Antibody mutations at the surface of a SPOR domain-containing protein

The antibody Fv in this study covered a surface of strands and adjoining loops on a SPOR domain-containing protein from Micrococcales, where hydrophobic side chains lay beside polar and charged ones. All structures and binding effects were computed, not measured.

Target sequence: MTMTTPKRSTEASLARSSIQWTIVQAGLWVGKANGEFAGMIEAHGDAGFSATTHRAKYLGSFPTVEAAKASFER

Starting antibody: VH: QVQLVQSGAEVKKPGASVKVSCKASGYTFTNYFINWMRQAPGQGLEWMGWIFPNFASTKYADKFQGRVTFTLDTSISTAYMELSRLRSDDTAVYYCARQKGRTSEFDYWGQGTLVTVSS VL: DVVMTQSPLSLPVTLGQPASISCRSSQSLNEKNPSPYLHWYLQKPGQSPQLLIYKLSNRFSGVPDRFSGSGSGTDFTLKISRVEAEDVGVYYCMQSNDAPETFGQGTKLEIK

Backbone model:
């Protein structure tokens, strides 16, 4: 029984939902998935929260930390 | 008082390696990225890559991939940059700089380390 | 990579007069946020670069208010309202929007 290239979005979704976020200092969240650096979220005051992946891809700026975390779910 | 203090000037022959240190003080070392730049004589700044001590994760600029290595000694709050197979066009001042997060500025810089590569 | 282009490359200025340095990016720095991650550094003769302006218009600690930054999209400006002797050096813009972080080629400010 083979999983037909099953909904990769579903697998990616589950993998990203497993990101564990830790505040390493005020205004900086670091994400860990499977023991590896997954990305970070940085507060910029009135400019919101920036999200970047472990490969340093900029995902955008978001009004809340929760929205920034959700951006890793694609 | 945030400070980054780099090791002294080096003179090397082509084909050798150099290892530059950057000792941090005045902040929690593991909470900030250390970026490395260089500046050839009379030229502008060139980014070489970063290390994030929190996870010891690294990113190298494509130009330096395979020749540069960033390492840490967190017990003495020190980052290292090693560049191998040196060429004369690697002659430059090498800088370390602190960065809070990937979209932040480089707020504090080391004093620079002159590396001269000559035959 | 985002290419940052500065002009002018050489800027002779009379003491007490204003100065303006342009920085242009090869792509918009506002694509996903209202405030560009665009920074300015000064490298005084014989010194390492020092931060002047971060995130477009914020002055770093200890930077005099005669320095100001502005701009949007692909066009950014550093202004010095009244140039002083201590302002001599090379000015660099830098973007941290997308990796790799990239610098402009520098603007050398001199007193004439």
């Amino acid at each position: 029984m083979t999983m037909t290239t099953p909904k990769r979005s579903t697998e990616a979704s589950l993998a990203r939902s497993s990101i564990q976020w830790t505040i390493v200092q005020a205004g900086l969240w670091v994400g860990k998935a499977n023991g590896e650096f997954a990305g970070m979220i940085e507060a910029h005051g009135d400019a919101g929260f920036s999200a970047t992946t472990h490969r340093a891809k900029y995902l955008g700026s978001f009004p809340t930390v929760e929205a920034a975390k959700a951006s890793f779910e694609r | 008082q945030v400070q980054l203090v780099q090791s002294g000037a080096e003179v090397k022959k082509p084909g050798a390696s150099v290892k530059v240190s950057c000792k941090a003080s005045g902040y929690t070392f593991t909470n900030y990225f250390i970026n490395w730049m260089r500046q050839a004589p009379g030229q502008g700044l060139e980014w070489m890559g970063w290390i994030f001590p929190n996870f010891a994760s690294t990113k190298y600029a494509d130009k330096f991939q395979g020749r540069v290595t960033f390492t840490l000694d967190t017990s003495i709050s020190t980052a290292y940059m090693e560049l191998s197979r040196l060429r004369s066009d690697d002659t430059a001042v090498y800088y370390c700089a602190r960065q809070k997060g990937r979209t932040s500025e480089f707020d504090y810089w080391g004093q620079g380390t002159l590396v001269t590569v000559s035959s | 990579d985002v290419v940052m282009t500065q002009s002018p490359l050489s800027l002779p200025v009379t003491l007490g007069q204003p100065a303006s340095i342009s920085c242009r990016s090869s792509q918009s720095l506002n694509e996903k946020n209202p405030s560009p991650y665009l920074h300015w550094y000064l490298q005084k003769p014989g010194q390492s670069p020092q931060l002047l302006i971060y995130k477009l218009s914020n002055r770093f600690s200890g930077v005099p208010d005669r320095f100001s930054g502005s701009g949007s999209g692909t066009d950014f400006t550093l202004k010095i309202s009244r140039v002083e002797a201590e302002d001599v050096g090379v000015y660099y813009c830098m973007q941290s929007n997308d990796a790799p972080e990239t610098f402009g080629q520098g603007t050398k400010l001199e007193i004439k």

HC and LC mark the antibody's heavy and light chains, and residues without a chain label belong to the target. Numbering is sequential along each chain. Each step was made on the baseline, the best design up to that point.

The first step changed HC tyrosine 32 to isoleucine. The tyrosine had rested against Gln25 and hydrogen-bonded to it. Interaction with the target was predicted to be disfavoured. No reliable binding pose emerged, perhaps because isoleucine offered neither a flat ring nor a hydroxyl.

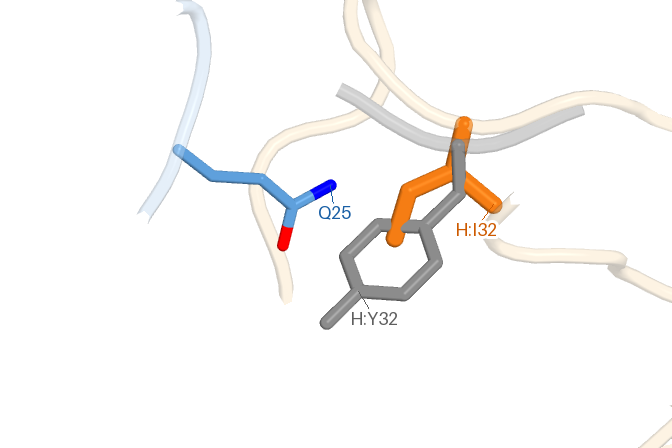
HC tyrosine 32 (gray) to isoleucine (orange), with the target's Gln25 in blue. Throughout, dashed lines are the polar contacts of just the one model drawn; the text goes by what most predictions agree on, which may be fewer bonds.

Mutating LC asparagine 97 to aspartate altered a residue that only grazed Tyr58. The baseline remained the better predicted binder. The variant could not be placed with confidence, and since the two side chains are similar in shape, the added negative charge was the likely cause.

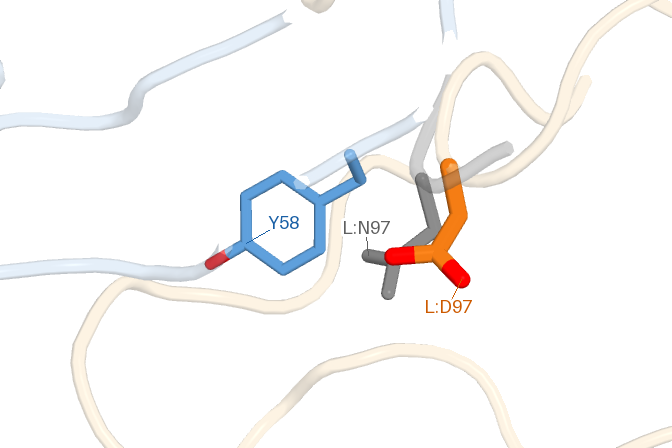
LC asparagine 97 to aspartate, beside Tyr58.

Next came HC glycine 101 to aspartate, at a position in faint contact with Leu28, Met40 and Glu42. The modelled interface became weaker, with no dependable pose. A carboxylate here may have crowded the loop and repelled Glu42.

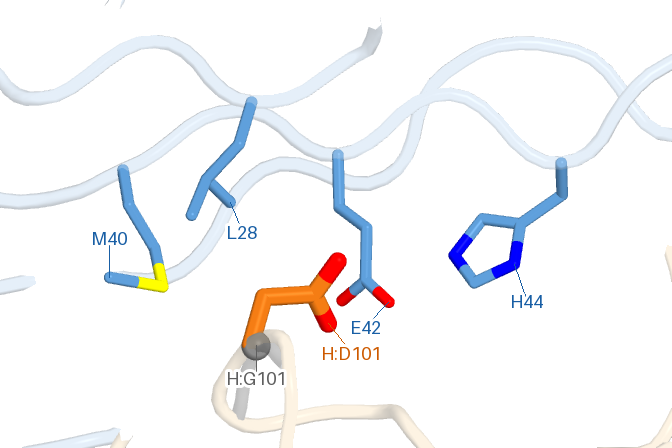
HC glycine 101 to aspartate, overlaid on the baseline pose with Leu28, Met40, Glu42 and His44.

The mutation of LC asparagine 33 to tyrosine replaced a hydrogen-bond partner of Tyr58. Predicted binding was essentially unaffected, and the baseline stayed. The ring lay against His44 and Ser50, but HC Thr103 lost its hydrogen bonds to both and HC Arg102 left Thr52, so gains and losses plausibly cancelled.

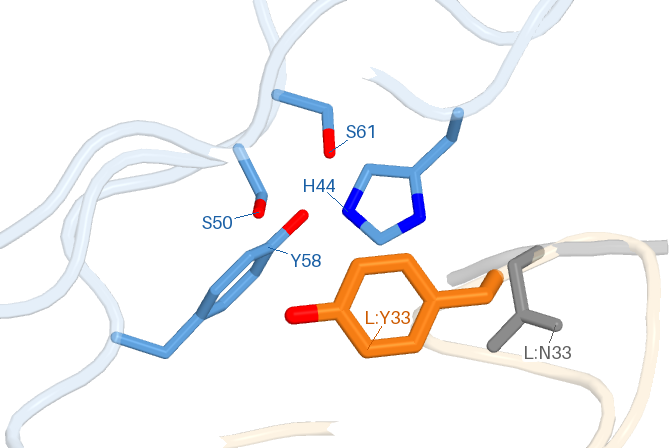
LC asparagine 33 to tyrosine, with the old binder overlaid on the new pose near His44, Ser50 and Tyr58.

The following step changed HC threonine 103 to leucine. Threonine had hydrogen-bonded to Glu42, His44 and Ser50, and leaned on Ser50 and Tyr58. The baseline was expected to bind better. Leucine gave no convincing complex, probably because it had no hydroxyl for these polar neighbours.

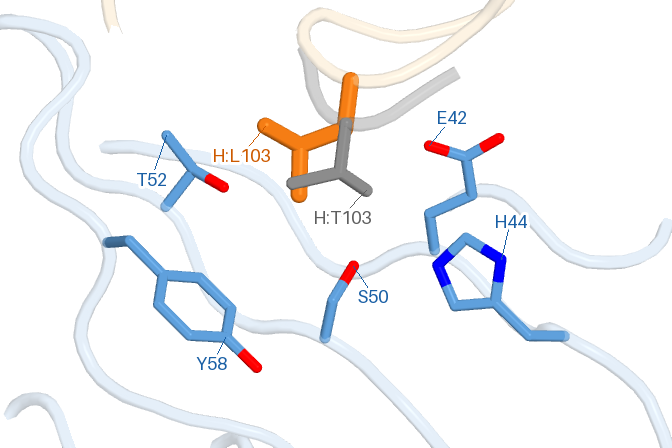
HC threonine 103 to leucine, among Glu42, His44, Ser50 and Tyr58.

Changing HC serine 57 to phenylalanine enlarged a residue that just brushed Phe37. The computed interface weakened, and the pose was uncertain. Neighbouring aromatic rings can stack, but there may have been too little room here.

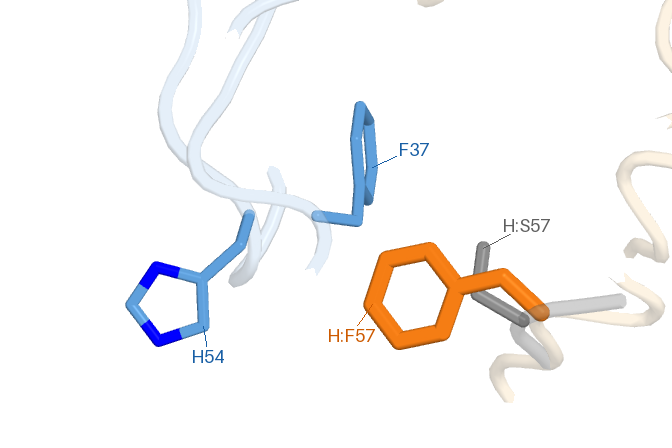
HC serine 57 to phenylalanine, overlaid on the baseline pose with Phe37 and His54.

HC glycine 101 to serine revisited the position skimming Leu28, Met40 and Glu42. Binding was predicted to be disfavoured, and no trustworthy pose was found. With both aspartate and small, neutral serine faring poorly, the loop probably needed glycine's compactness or backbone freedom.

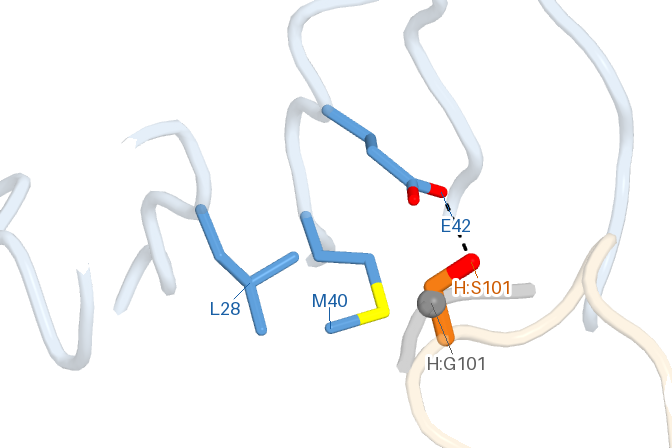
HC glycine 101 to serine, near Leu28, Met40 and Glu42.

LC asparagine 97 to serine shortened the side chain at the edge of Tyr58. The variant roughly matched the baseline in predicted binding and was not kept. Serine still only grazed Tyr58, and a new contact between LC Ala99 and Ala56 brought no evident benefit.

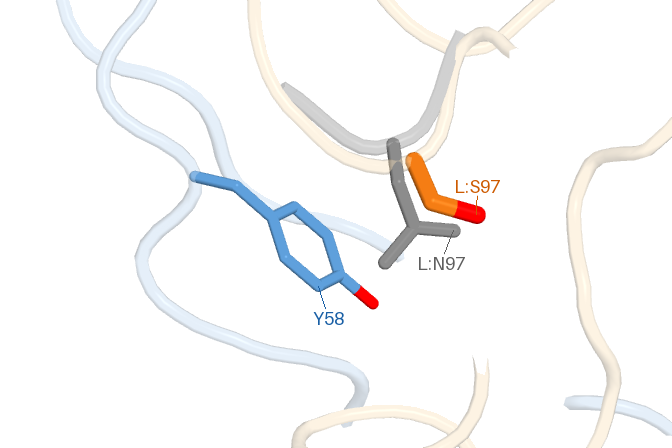
LC asparagine 97 to serine, beside Tyr58.

Another step took LC lysine 32 to histidine. Lysine had lain against Tyr58, with a backbone-to-backbone hydrogen bond to Ser61. The modelled interface became neither clearly stronger nor weaker, so the baseline stood. Histidine kept only a glancing contact with Ser61, suggesting that the original contacts contributed little.

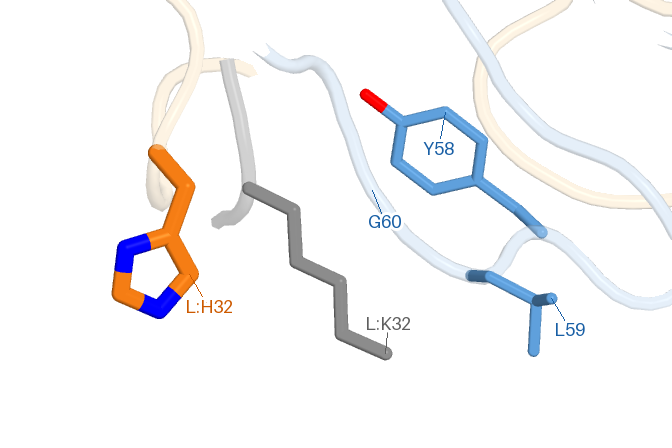
LC lysine 32 to histidine, near Tyr58, Leu59 and Gly60.

HC threonine 103 to phenylalanine put a ring in place of the residue bonded to Glu42, His44 and Ser50. Interaction was disfavoured in the prediction, which yielded no reliable pose. Like leucine, phenylalanine was presumably too bulky and nonpolar for this site.

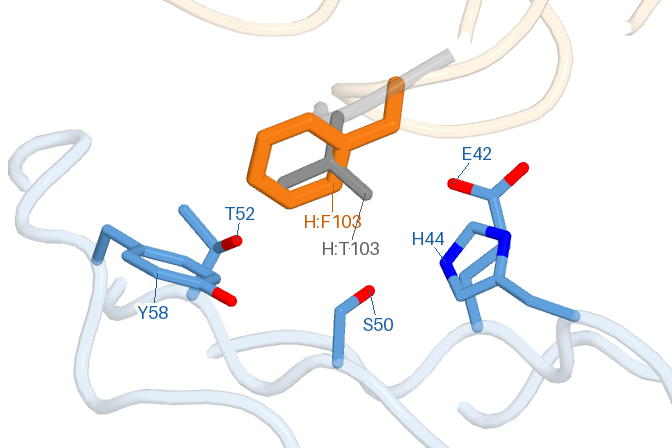
HC threonine 103 to phenylalanine, among Glu42, His44, Ser50 and Tyr58.

HC serine 104 to histidine replaced another hydrogen-bond partner of Glu42. The baseline was again the better predicted binder. The variant's placement was unresolved; histidine can donate a hydrogen bond, but its ring may not have fitted where serine did.

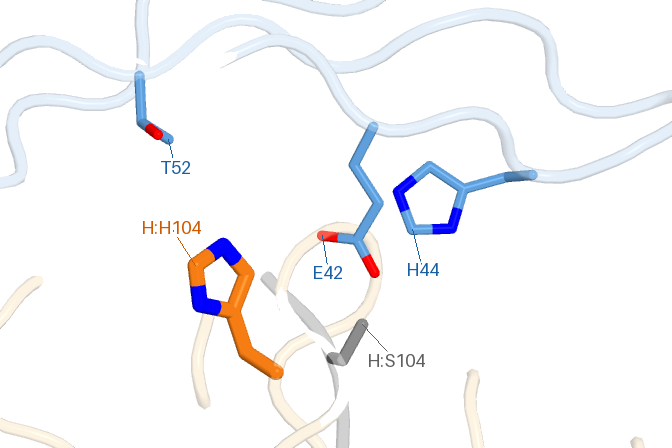
HC serine 104 to histidine, overlaid on the baseline pose with Glu42, His44 and Thr52.

One step combined HC arginine 102 to leucine with LC proline 36 to leucine. The arginine had touched Met40 and Thr52, while the proline had no lasting target contact. The predicted interface became far stronger, and this design became the baseline.

HC Leu102 nestled against Phe37, Met40 and Thr52, and LC Leu36 reached His44 and Ala47. HC Phe33 and HC Ser57 also closed on Phe37, and LC Asn30 bonded to Tyr58. Hydrogen bonds from HC Asn31 to the Val24 backbone and from HC Thr103 to His44 disappeared, as did the packing of LC Lys32 against Tyr58. Removing a charge from a hydrophobic patch and extending the LC contact could both have helped, but neither mutation was tested alone.

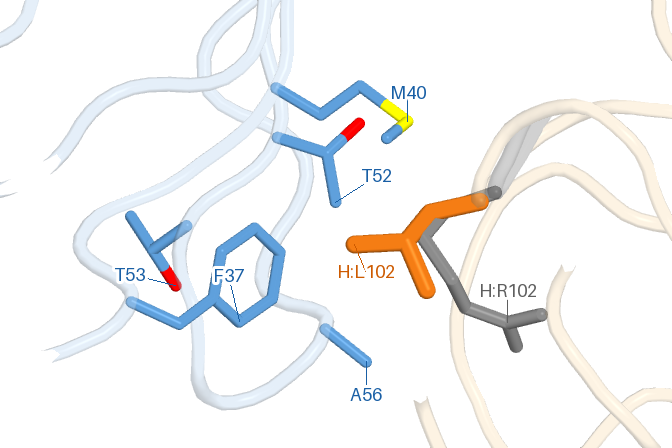
HC arginine 102 to leucine, facing Phe37, Met40 and Thr52.

With both leucines in place, LC tyrosine 37 to glutamine changed a residue that lay against Tyr58 and hydrogen-bonded to it. Binding was computed to be disfavoured. Glutamine merely brushed His44. Although LC Lys32 engaged Tyr58 and LC Pro34 met His44, HC Phe52 left Met40, and the bonds from HC Thr103 to Ser50 and HC Ser104 to Glu42 broke. The tyrosine may therefore have helped seat both chains.

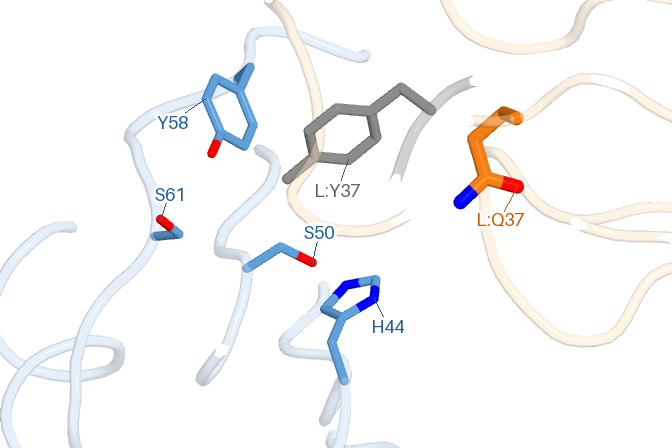
LC tyrosine 37 to glutamine, near His44, Ser50 and Tyr58.

LC asparagine 30 to leucine was then paired with LC asparagine 33 to lysine. These asparagines had hydrogen-bonded to Tyr58 and the Ala47 backbone, respectively. The baseline was predicted to remain the better binder. LC Leu30 made no stable contact, and LC Lys33 lay along Tyr58. Contacts appeared at Val24 and His44, but the same three HC contacts were lost as in the preceding step. The missing hydrogen bonds probably mattered, though the two mutations' effects could not be separated.

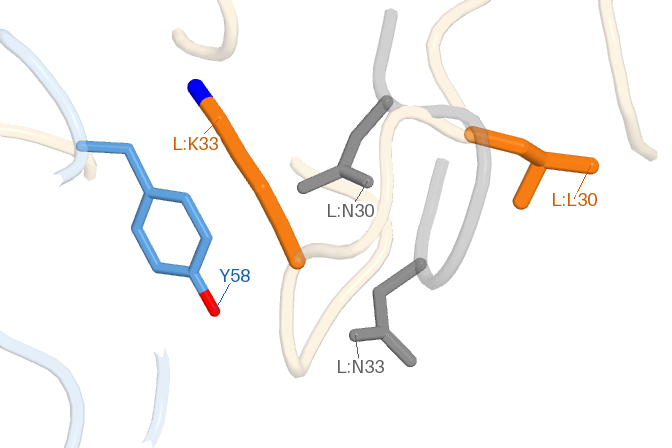
LC asparagine 30 to leucine and LC asparagine 33 to lysine near Tyr58, with the old binder overlaid on the new pose.

LC glutamate 101 to tyrosine altered a position with no persistent target contact. The modelled interface became stronger, and the mutation joined the baseline. Tyrosine did not engage the target either, but the HC Leu102 backbone gained a hydrogen bond to Glu42. The effect was presumably indirect, and the contacts did not reveal its route.

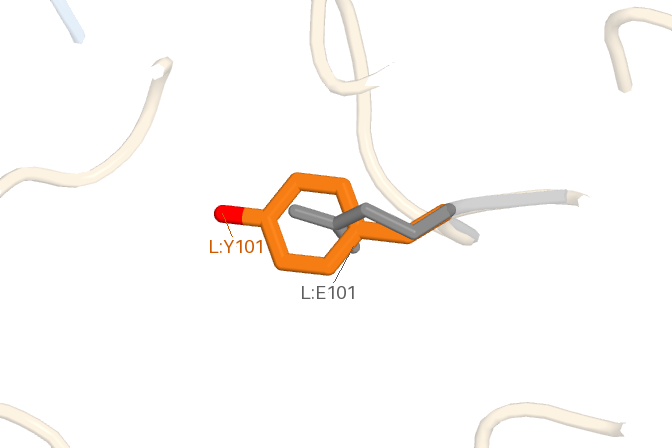
LC glutamate 101 to tyrosine, with no target residue near enough to draw.

HC leucine 102 to phenylalanine came together with HC threonine 103 to leucine. The old leucine had covered Phe37, Met40 and Thr52, the threonine had touched Tyr58 and bonded to Ser50, and both had bonded to Glu42. Interaction was predicted to be strongly disfavoured. HC Phe102 additionally reached His54 and Ala56, and HC Leu103 met Thr52 and Tyr58, but neither bonded to Glu42. Elsewhere, the HC gained bonds to the target backbone but lost some packing at Phe37 and Arg55. Losing the Glu42 bonds was the likeliest cost, consistent with the earlier HC Thr103 mutations, while the phenylalanine's own effect remained unknown.

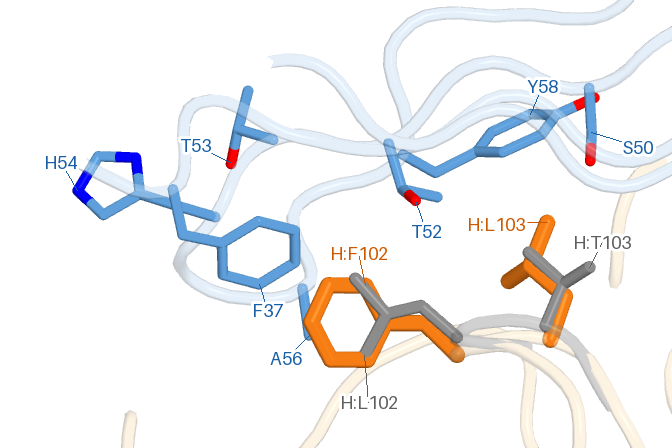
HC leucine 102 to phenylalanine and HC threonine 103 to leucine, with Phe37, Thr52, His54, Ala56 and Tyr58.

LC asparagine 97 to glutamine lengthened a side chain that by now rested against Tyr58. The variant outperformed the baseline in predicted binding and replaced it. Glutamine touched the same residue, so the contacts alone did not explain the gain. A longer neutral side chain may have fitted the ring better than short serine or charged aspartate, although those were tried on an earlier baseline.

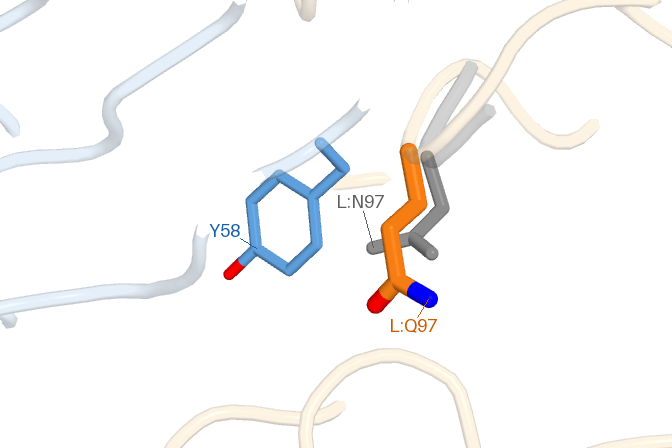
LC asparagine 97 to glutamine, beside Tyr58.

The best design overall carried HC Leu102, LC Leu36, LC Gln97 and LC Tyr101. It had a confidently modelled interface and was predicted to bind far better than the starting antibody.

Final antibody: VH: QVQLVQSGAEVKKPGASVKVSCKASGYTFTNYFINWMRQAPGQGLEWMGWIFPNFASTKYADKFQGRVTFTLDTSISTAYMELSRLRSDDTAVYYCARQKGLTSEFDYWGQGTLVTVSS VL: DVVMTQSPLSLPVTLGQPASISCRSSQSLNEKNPSLYLHWYLQKPGQSPQLLIYKLSNRFSGVPDRFSGSGSGTDFTLKISRVEAEDVGVYYCMQSQDAPYTFGQGTKLEIK

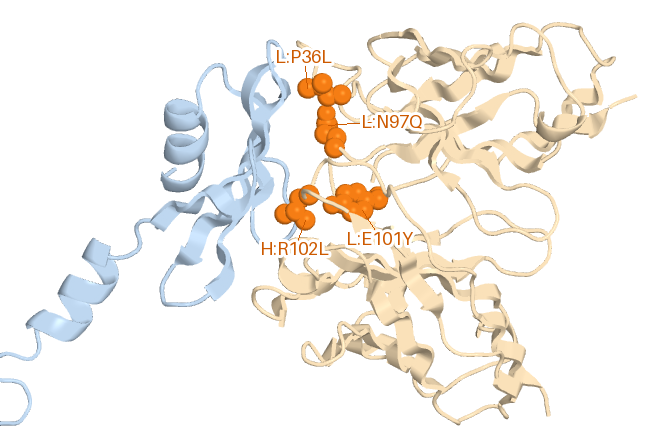
The whole final complex, with the target pale blue, the antibody pale orange and the changed side chains as orange spheres.

The predictions favoured a binder that matched each part of this surface in kind. The hydrophobic patch of Val30, Phe37 and Met40 was covered by aromatic side chains at HC positions 33, 50, 52 and 55, together with leucine at HC 102. Glu42 was best served by the small hydroxyl-bearing HC Thr103 and HC Ser104, supported by backbone hydrogen bonds from the same loop. Gln25 paired with HC Tyr32, Tyr58 with LC Tyr37, LC Gln97 and LC Asp98, and the His44 and Ala47 region with LC Leu36 and LC Asn33. Away from direct contact, tyrosine was preferred to glutamate at LC 101.

The predictions argued against replacing HC Gly101, adding bulk at HC 57, 103 or 104, placing a negative charge at LC 97, or giving up the tyrosines at HC 32 and LC 37. They also disfavoured wider hydrophobic contact when it came at the expense of the hydrogen bonds to Glu42.